An arginine projects from a helix of the target, a GntR family transcriptional regulator, and meets acidic side chains on a 78-residue minibinder. Around it lie another arginine, a small hydrophobic patch and a glycine-rich loop. The binder covers this site mainly with its third helix, supported by the second and a corner of the first. All structures and outcomes here come from computer modelling, so they are plausible but have not been checked by experiment.

Target sequence: MDFEPDRPRWRQVADVLRRRIADGTYTPGSRVPSVLALSAEFGIATSTSQKVHRSLRAEGLTHTQPGAGTFVSQRPPEDLTPTPADA

Starting binder: SNITAKELLDLEKATIDRIVKTAKSKKEAKAGLNAAMNIFGVIILRLIKEGKEPKDKLEGILDLFPYAIDEVDENMPD

Folding the sequences together gives this model.
């Protein structure tokens, strides 16, 4: 992956993973690439890959099952917008 | 080494607990957790190469570290 030099690499990798979740490359309940898998794919340090994982978790896009791995959340991020049907 | 995935996970959990209990600040705890993650990452890559444990199982173990770092940010005093 060619990184833009003016933005942190972890943010750019997180953007790629968000797109993969949004377009269904990673379906709900499926495994997200591990810290090690991200480091291998994108050529980044594990300290950078953990930031990617934490960013996606903070947004509610993924959850970690301790000892098993990290998975795409079954629920989208919270939607507090009331159903506007006819309202 | 003849360490199993379960033994490695137990060692990892104990290491995380010790780092968090002995750290004097959030910054120190997070630095320790990142350093431990690097060490466990080397061990996990070696075990993957040996082929004695499933790759997904081993890689899943390391993902506990980002979770632990978030716990430090949420739960420890500055």
């Amino acid at each position: 992956m060619d990184f833009e030099p003016d933005r942190p690499r972890w943010r750019q990798v997180a953007d790629v993973l968000r797109r993969r979740i949004a377009d269904g490359t990673y379906t709900p309940g499926s495994r997200v690439p591990s810290v090690l898998a991200l480091s291998a794919e994108f050529g980044i340090a594990t300290s950078t890959s953990q930031k990617v994982h934490r960013s996606l978790r903070a947004e509610g896009l993924t959850h970690t099952q301790p000892g098993a791995g990290t998975f795409v959340s079954q629920r989208p991020p919270e939607d507090l917008t009331p159903t506007p049907a006819d309202a | 080494s003849n360490i199993t995935a379960k033994e490695l996970l137990d060692l990892e959990k104990a290491t995380i607990d010790r780092i968090v209990k002995t750290a004097k600040s959030k910054k120190e705890a997070k630095a320790g957790l990142n350093a431990a993650m690097n060490i466990f990452g080397v061990i996990i890559l070696r075990l993957i190469k040996e082929g004695k444990e499933p790759k997904d199982k081993l890689e899943g173990i390391l993902d506990l570290f980002p979770y632990a770092i978030d716990e430090v940010d949420e739960n420890m005093p500055d």

Each mutant is built on the best design so far, the incumbent, and compared with it. Both chains have a proline at position 66, so watch which one is meant.

## Mutant 1: L62V, Y67E, D73E

With L62V, Y67E and D73E, all in helix 3, predicted affinity is far lower. In the starting binder, L62 rests against target V35 and L36, Y67 lies on target R57 and T64, and D73 forms a salt bridge with target R54. The mutant cannot be placed reliably on the target. Lost nonpolar surface may be responsible, but no single change can be blamed.

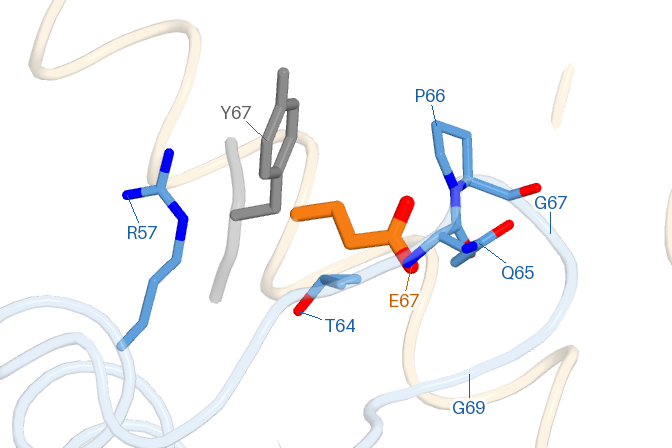
Y67E near target R57, T64 and P66, with the old side chain gray, the new one orange and target residues blue. Dashes in these pictures mark polar contacts in a single prediction; a bond that most other predictions lack is treated as absent in the text.

## Mutant 2: G60S

The helix 3 mutant G60S is predicted to bind worse. Glycine only grazes target R31 and the G67 to G69 stretch, whereas serine touches A68 and hydrogen bonds to the G67 backbone. Meanwhile, binder E59 loses its packing against target S34. A new hydrogen bond need not pay for itself, and the hydroxyl may give up equally good bonds to water.

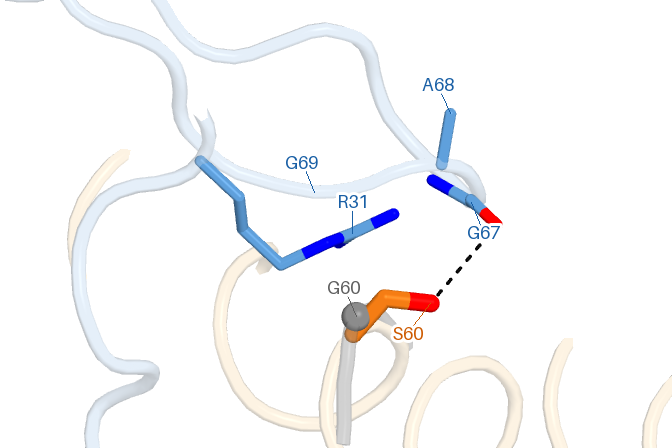
G60S beside target R31, G67, A68 and G69.

## Mutant 3: L9F

L9F, in helix 1, improves the modelled interface, and this mutant becomes the incumbent. Leucine reaches only G67 of the target loop, while phenylalanine also covers target P66. Aromatic rings sit well against proline, which probably outweighs the packing lost by binder E59 and Y67 at target S34 and T64.

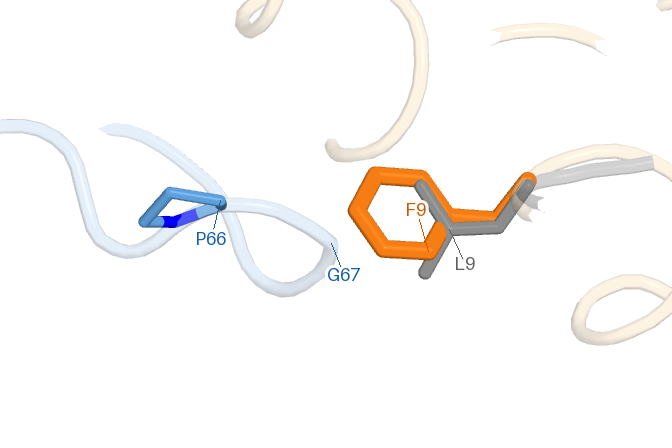
L9F beside target P66 and G67.

## Mutant 4: P66A

Predicted affinity is much lower after the binder change P66A. This helix 3 proline nestles among target V35, Q50, H53 and R54, and with alanine no dependable binding arrangement emerges. The compact ring seems to fill a space that a methyl group cannot, and it may also shape the helix.

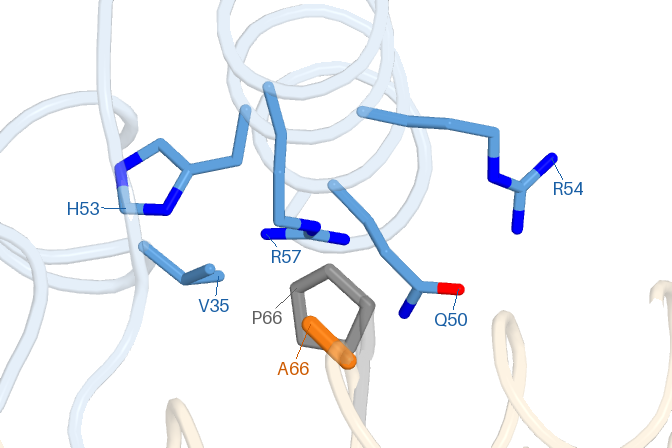
Binder P66A among target V35, Q50, H53, R54 and R57.

## Mutant 5: E59L, P66W, I69Y

Together, E59L, P66W and I69Y make the modelled interface deteriorate sharply. In the incumbent, E59 hydrogen bonds to target S34, while P66 and I69 both lean on target Q50 and R54. Leucine cannot make that bond, and the aromatic rings may crowd the target helix, although the mutant's placement is too uncertain to tell.

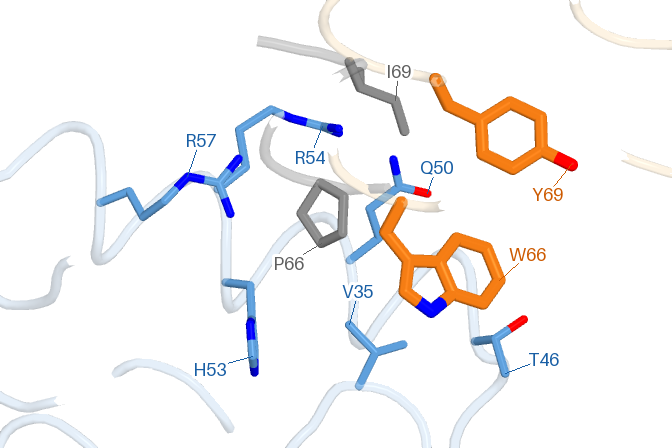
Binder P66W and I69Y near target V35, Q50, H53 and R54.

## Mutant 6: K57E

Carrying K57E in helix 3, the design is predicted to bind far more weakly. Both lysine and glutamate merely brush target G67, and binder N38 even gains a hydrogen bond to target T46. The contacts do not explain the cost of this charge reversal.

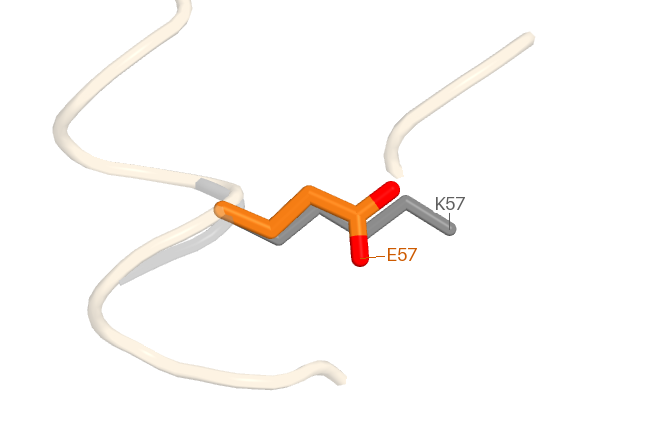
K57E, with no target residue close enough to draw.

## Mutant 7: D73S

D73S gives a much lower predicted affinity. The binder's aspartate pairs with target R54, and with serine the complex is no longer well defined. Serine is short and uncharged, so this lone change suggests that the salt bridge helps anchor helix 3.

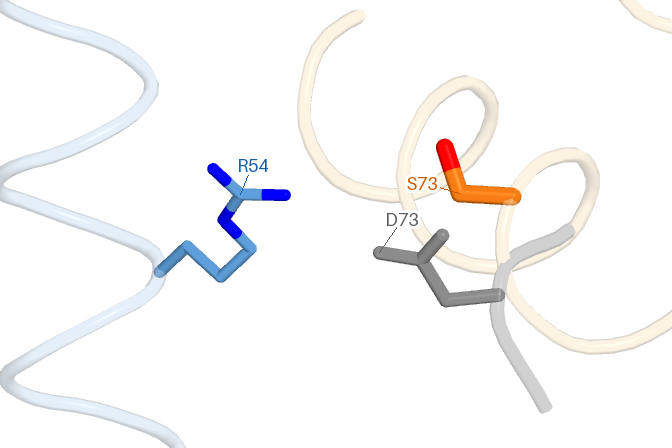
D73S opposite target R54.

## Mutant 8: M37Y, D63Y, I69L

The combination of M37Y, D63Y and I69L is predicted to bind far worse, and its position on the target is unresolved. Beforehand, binder M37 in helix 2 touches target T46 and Q50, and binder I69 touches target Q50 and R54. Binder D63 hydrogen bonds to the target's T70 and V35 backbone, a close polar fit that a bulky tyrosine is unlikely to reproduce.

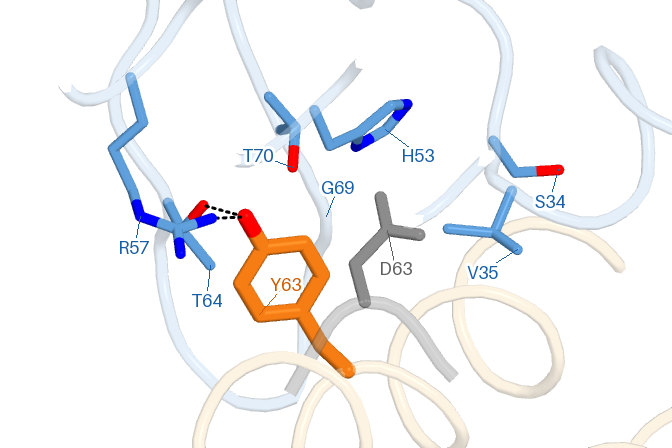
D63Y near target S34, V35, H53 and T70.

## Mutant 9: I61L, P66A, Y67L

Under I61L, P66A and Y67L, the modelled interface deteriorates greatly, leaving no trustworthy arrangement. The incumbent's I61 hardly reaches target G67, and its Y67 lies against target R57. Removing the binder's proline from its place by target Q50 and H53 is already costly alone, so the leucines are hard to judge.

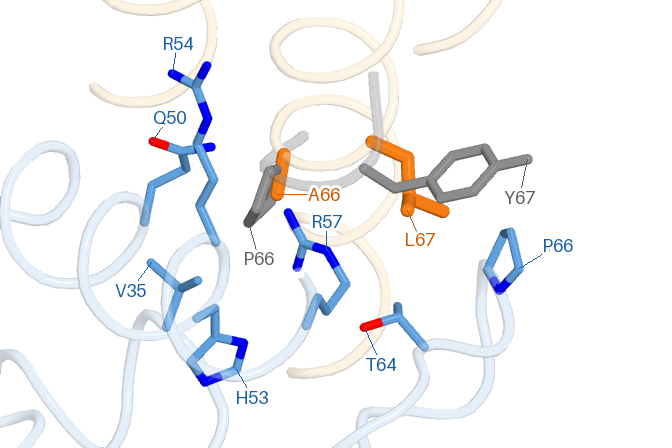
Binder P66A and Y67L near target Q50, H53, R54 and R57.

## Mutant 10: M37S, L62W, Y67D

M37S, L62W and Y67D leave predicted affinity far lower. Small polar groups replace the side chains covering target T46, Q50 and R57, while tryptophan brings extra bulk where leucine meets target V35 and L36. Both gaps and crowding are possible, but there is no reliable complex in which to check.

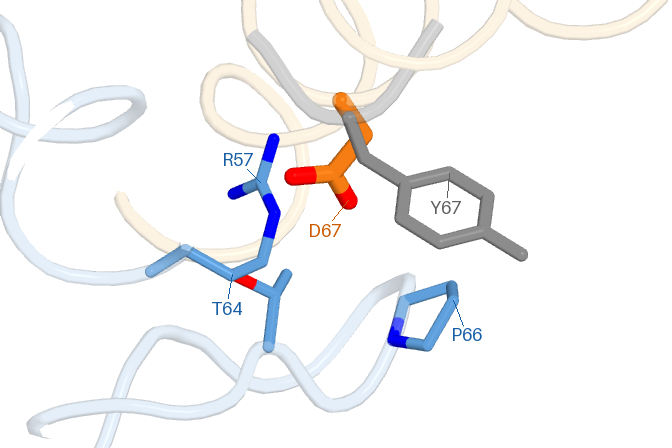
Y67D near target R57, T64 and P66, with the mutant overlaid on the earlier design's pose.

## Mutant 11: N34L, E59A, D63R

A binder with N34L, E59A and D63R is predicted to bind much more weakly, with no settled placement. Each original side chain hydrogen bonds to the target: N34 to Q50, E59 to S34, and D63 to T70 and the V35 backbone. Leucine and alanine side chains cannot do this, and arginine offers donors where aspartate offers acceptors, so the polar network probably fails.

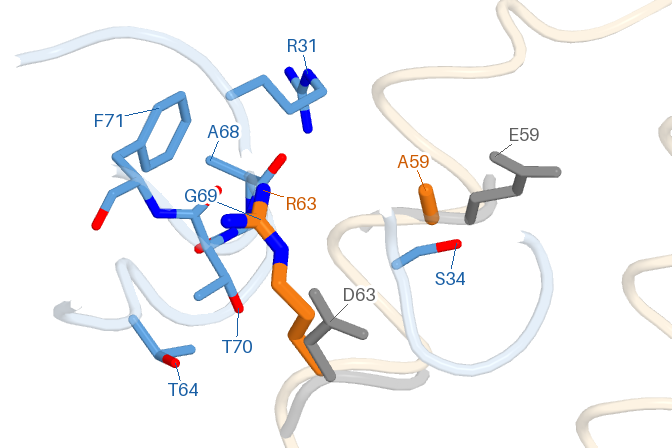
D63R and E59A near target R31, S34 and T70, with the mutant overlaid on the earlier design's pose.

## Mutant 12: N34Q, M37F, G60A

Predicted affinity is higher with N34Q, M37F and G60A, which join L9F in the new incumbent. Glutamine keeps the hydrogen bond to target Q50. Phenylalanine retains methionine's contacts with target T46 and Q50 and extends to the hydrophobic V35. Alanine settles against target A68 without the hydroxyl that serine brings, and it generally suits a helix better than glycine.

Elsewhere, binder E59 and Y67 regain their packing at target S34 and T64, while binder I44, D56 and L62 lose theirs at target L36, R31 and V35, respectively. A better nonpolar fit is a reasonable explanation, but the credit belongs to the set.

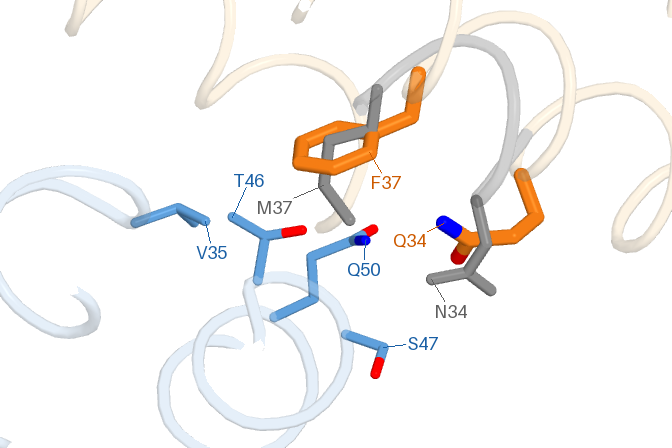
M37F and N34Q beside target V35, T46, S47 and Q50.

## Mutant 13: F37M, Y67F, D73E

With F37M, Y67F and D73E, the modelled interface deteriorates markedly. The restored methionine only skims target V35 and Q50, and the ring at binder position 67 keeps target T64 but trades R57 for target P66. Glutamate, despite its charge, loses aspartate's salt bridge to target R54. Changes that look conservative can together disturb a great deal.

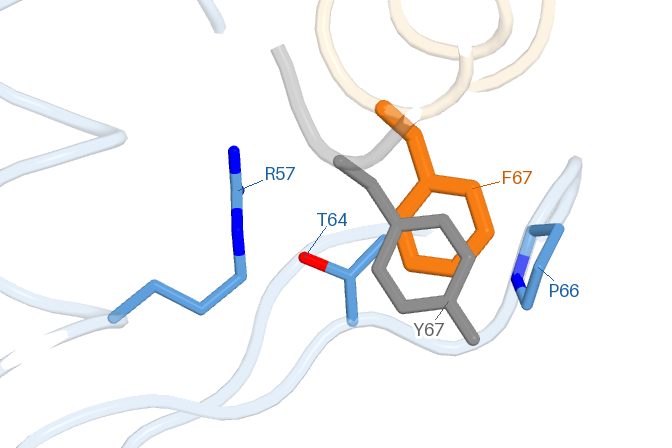
Y67F beside target R57, T64 and P66.

## Mutant 14: F37N, E71D, E74L

The mutant bearing F37N, E71D and E74L is predicted to bind much worse. Asparagine replaces the ring's packing with a hydrogen bond to target Q50, while binder Q34 loses its own bond to that residue. In helix 3, E71 and E74 form salt bridges with target R57, but neither the shorter aspartate nor the neutral leucine holds a lasting contact. Lost packing and lost charge pairing may both contribute.

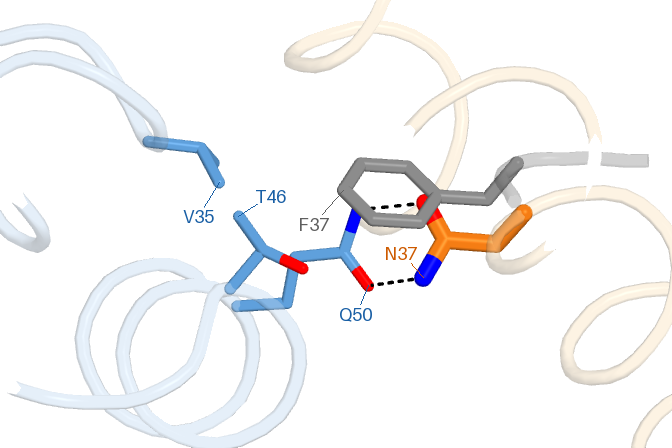
F37N beside target V35, T46 and Q50.

## Mutant 15: D63Y

On its own, D63Y makes predicted affinity far lower. The binder's aspartate tucks against target S34 and accepts a hydrogen bond from the V35 backbone, whereas tyrosine yields no convincing complex. This spot appears to need a small acceptor, which fits the earlier mutants with tyrosine or arginine here.

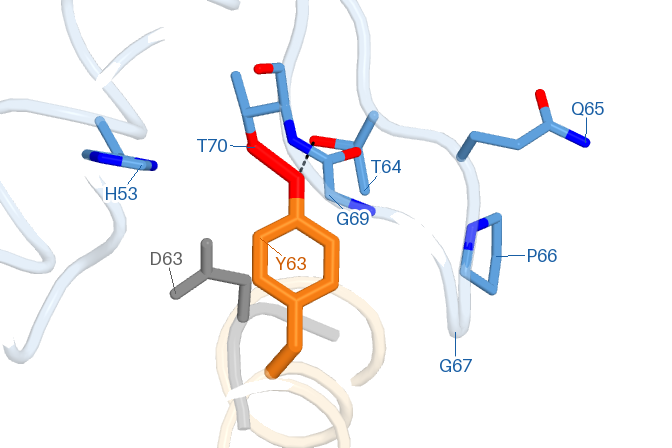
D63Y near target H53, T64, G69 and T70.

## Mutant 16: L64Y

After L64Y in helix 3, predicted affinity is essentially unchanged, and the incumbent stays. Either side chain rests on target P66, which binder Y67 now touches too. The backbone of binder P66 gains a hydrogen bond to target R57, but some packing against target H53 and R54 is lost. The gains and losses may cancel.

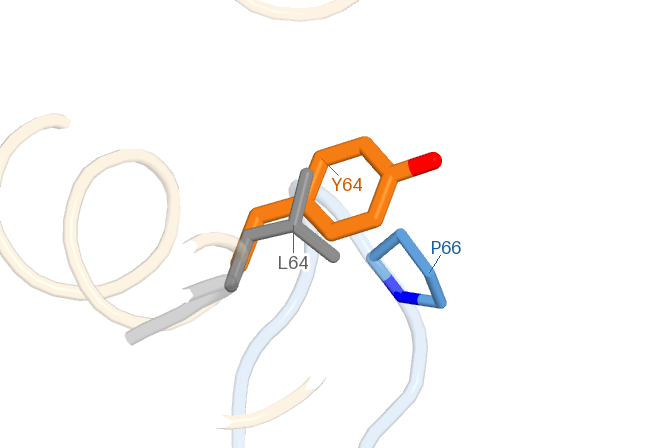
L64Y beside target P66.

## Mutant 17: A60K

The modelled interface deteriorates severely with A60K. Lysine keeps alanine's contact with target A68 but brings its positive charge up against target R31. Although binder D56 gains a salt bridge to that arginine, binder F9 and F37 lose contact with target P66 and Q50, respectively. Repulsion and bulk are both likely causes.

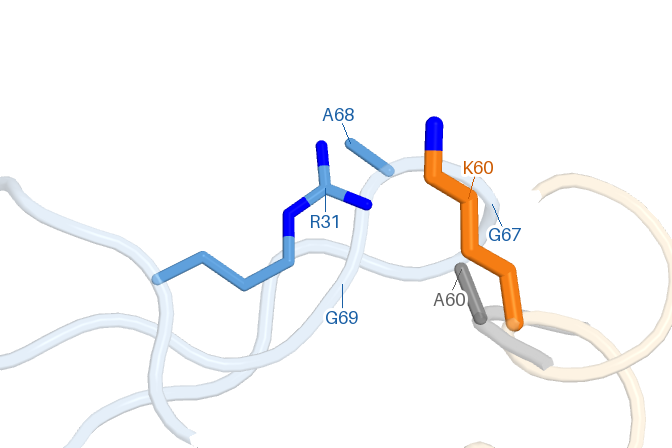
A60K beside target R31, G67, A68 and G69.

## Mutant 18: E59K, A60V, P66R

E59K, A60V and P66R produce a design predicted to bind far more weakly, whose own contacts cannot be trusted. In the incumbent, E59 hydrogen bonds to target S34, A60 touches target A68, and the proline fits against target Q50, H53 and R54. Long, positive side chains plausibly suit this arginine-rich surface poorly, and valine's share is unknown.

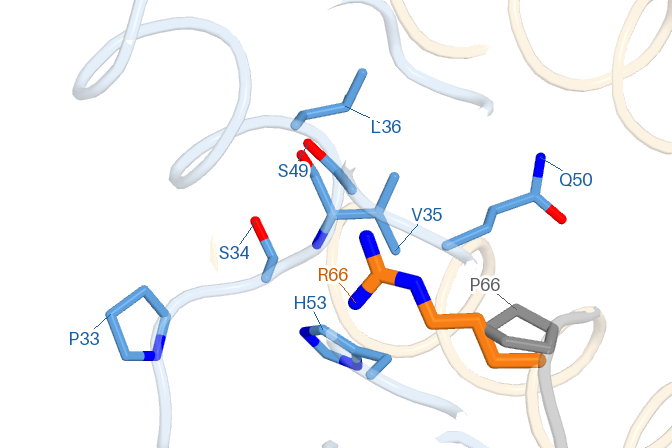
Binder P66R near target V35, Q50 and H53, with the mutant overlaid on the earlier design's pose.

## Mutant 19: A14K

The helix 1 mutant A14K is predicted to bind about as well as the incumbent, and the change is not kept. Neither alanine nor lysine makes a persistent contact with the target, which is probably why the added charge matters little.

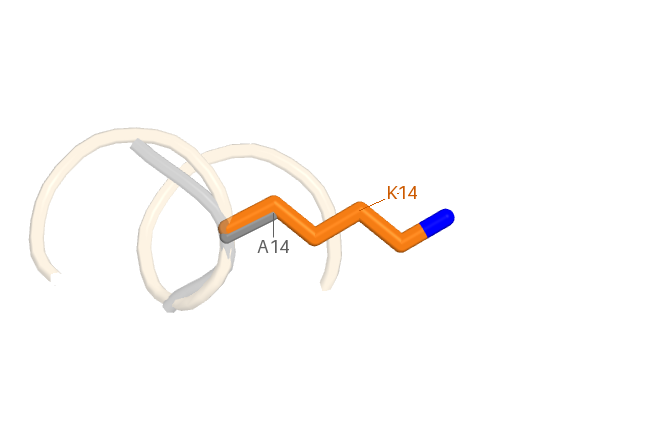
A14K, with no target residue close enough to draw.

## What the predictions favor

The best design carries L9F, N34Q, M37F and G60A, and its predicted affinity is far higher than that of the start.

Final binder: SNITAKELFDLEKATIDRIVKTAKSKKEAKAGLQAAFNIFGVIILRLIKEGKEPKDKLEAILDLFPYAIDEVDENMPD

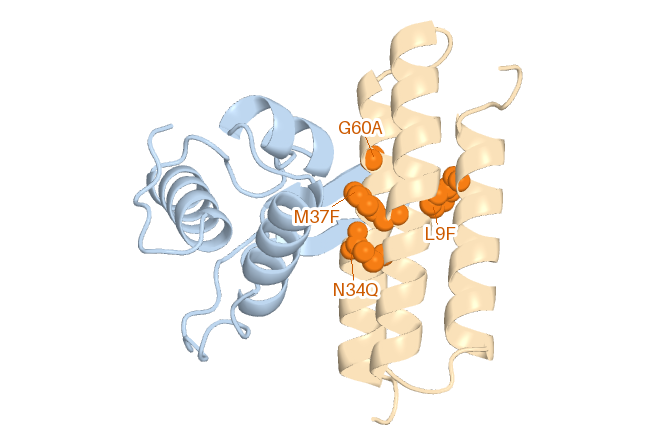
The final complex, with the target pale blue, the binder pale orange and the side chains that differ from the start as orange spheres.

The predictions favor an acidic third helix, with binder D70, E71, D73 and E74 facing target R54 and R57, and binder E59 and D63 accepting hydrogen bonds from target S34 and the V35 backbone. Between these groups, the binder's compact P66 fits against the target helix, flanked by packing from L62 and Y67. Single changes give clear support for keeping binder D63, P66 and D73, and also K57, though its role is unexplained.

Around this core, the models prefer an aromatic ring at binder position 9, over target P66 and G67. As a set, they also favor glutamine at 34 to bond with target Q50, phenylalanine at 37 to reach target V35, and a small, nonpolar alanine at 60 beside target A68. They argue against bulk in place of binder D63 or P66, against removing the acids that pair with the target's arginines, and against positive charge next to target R31.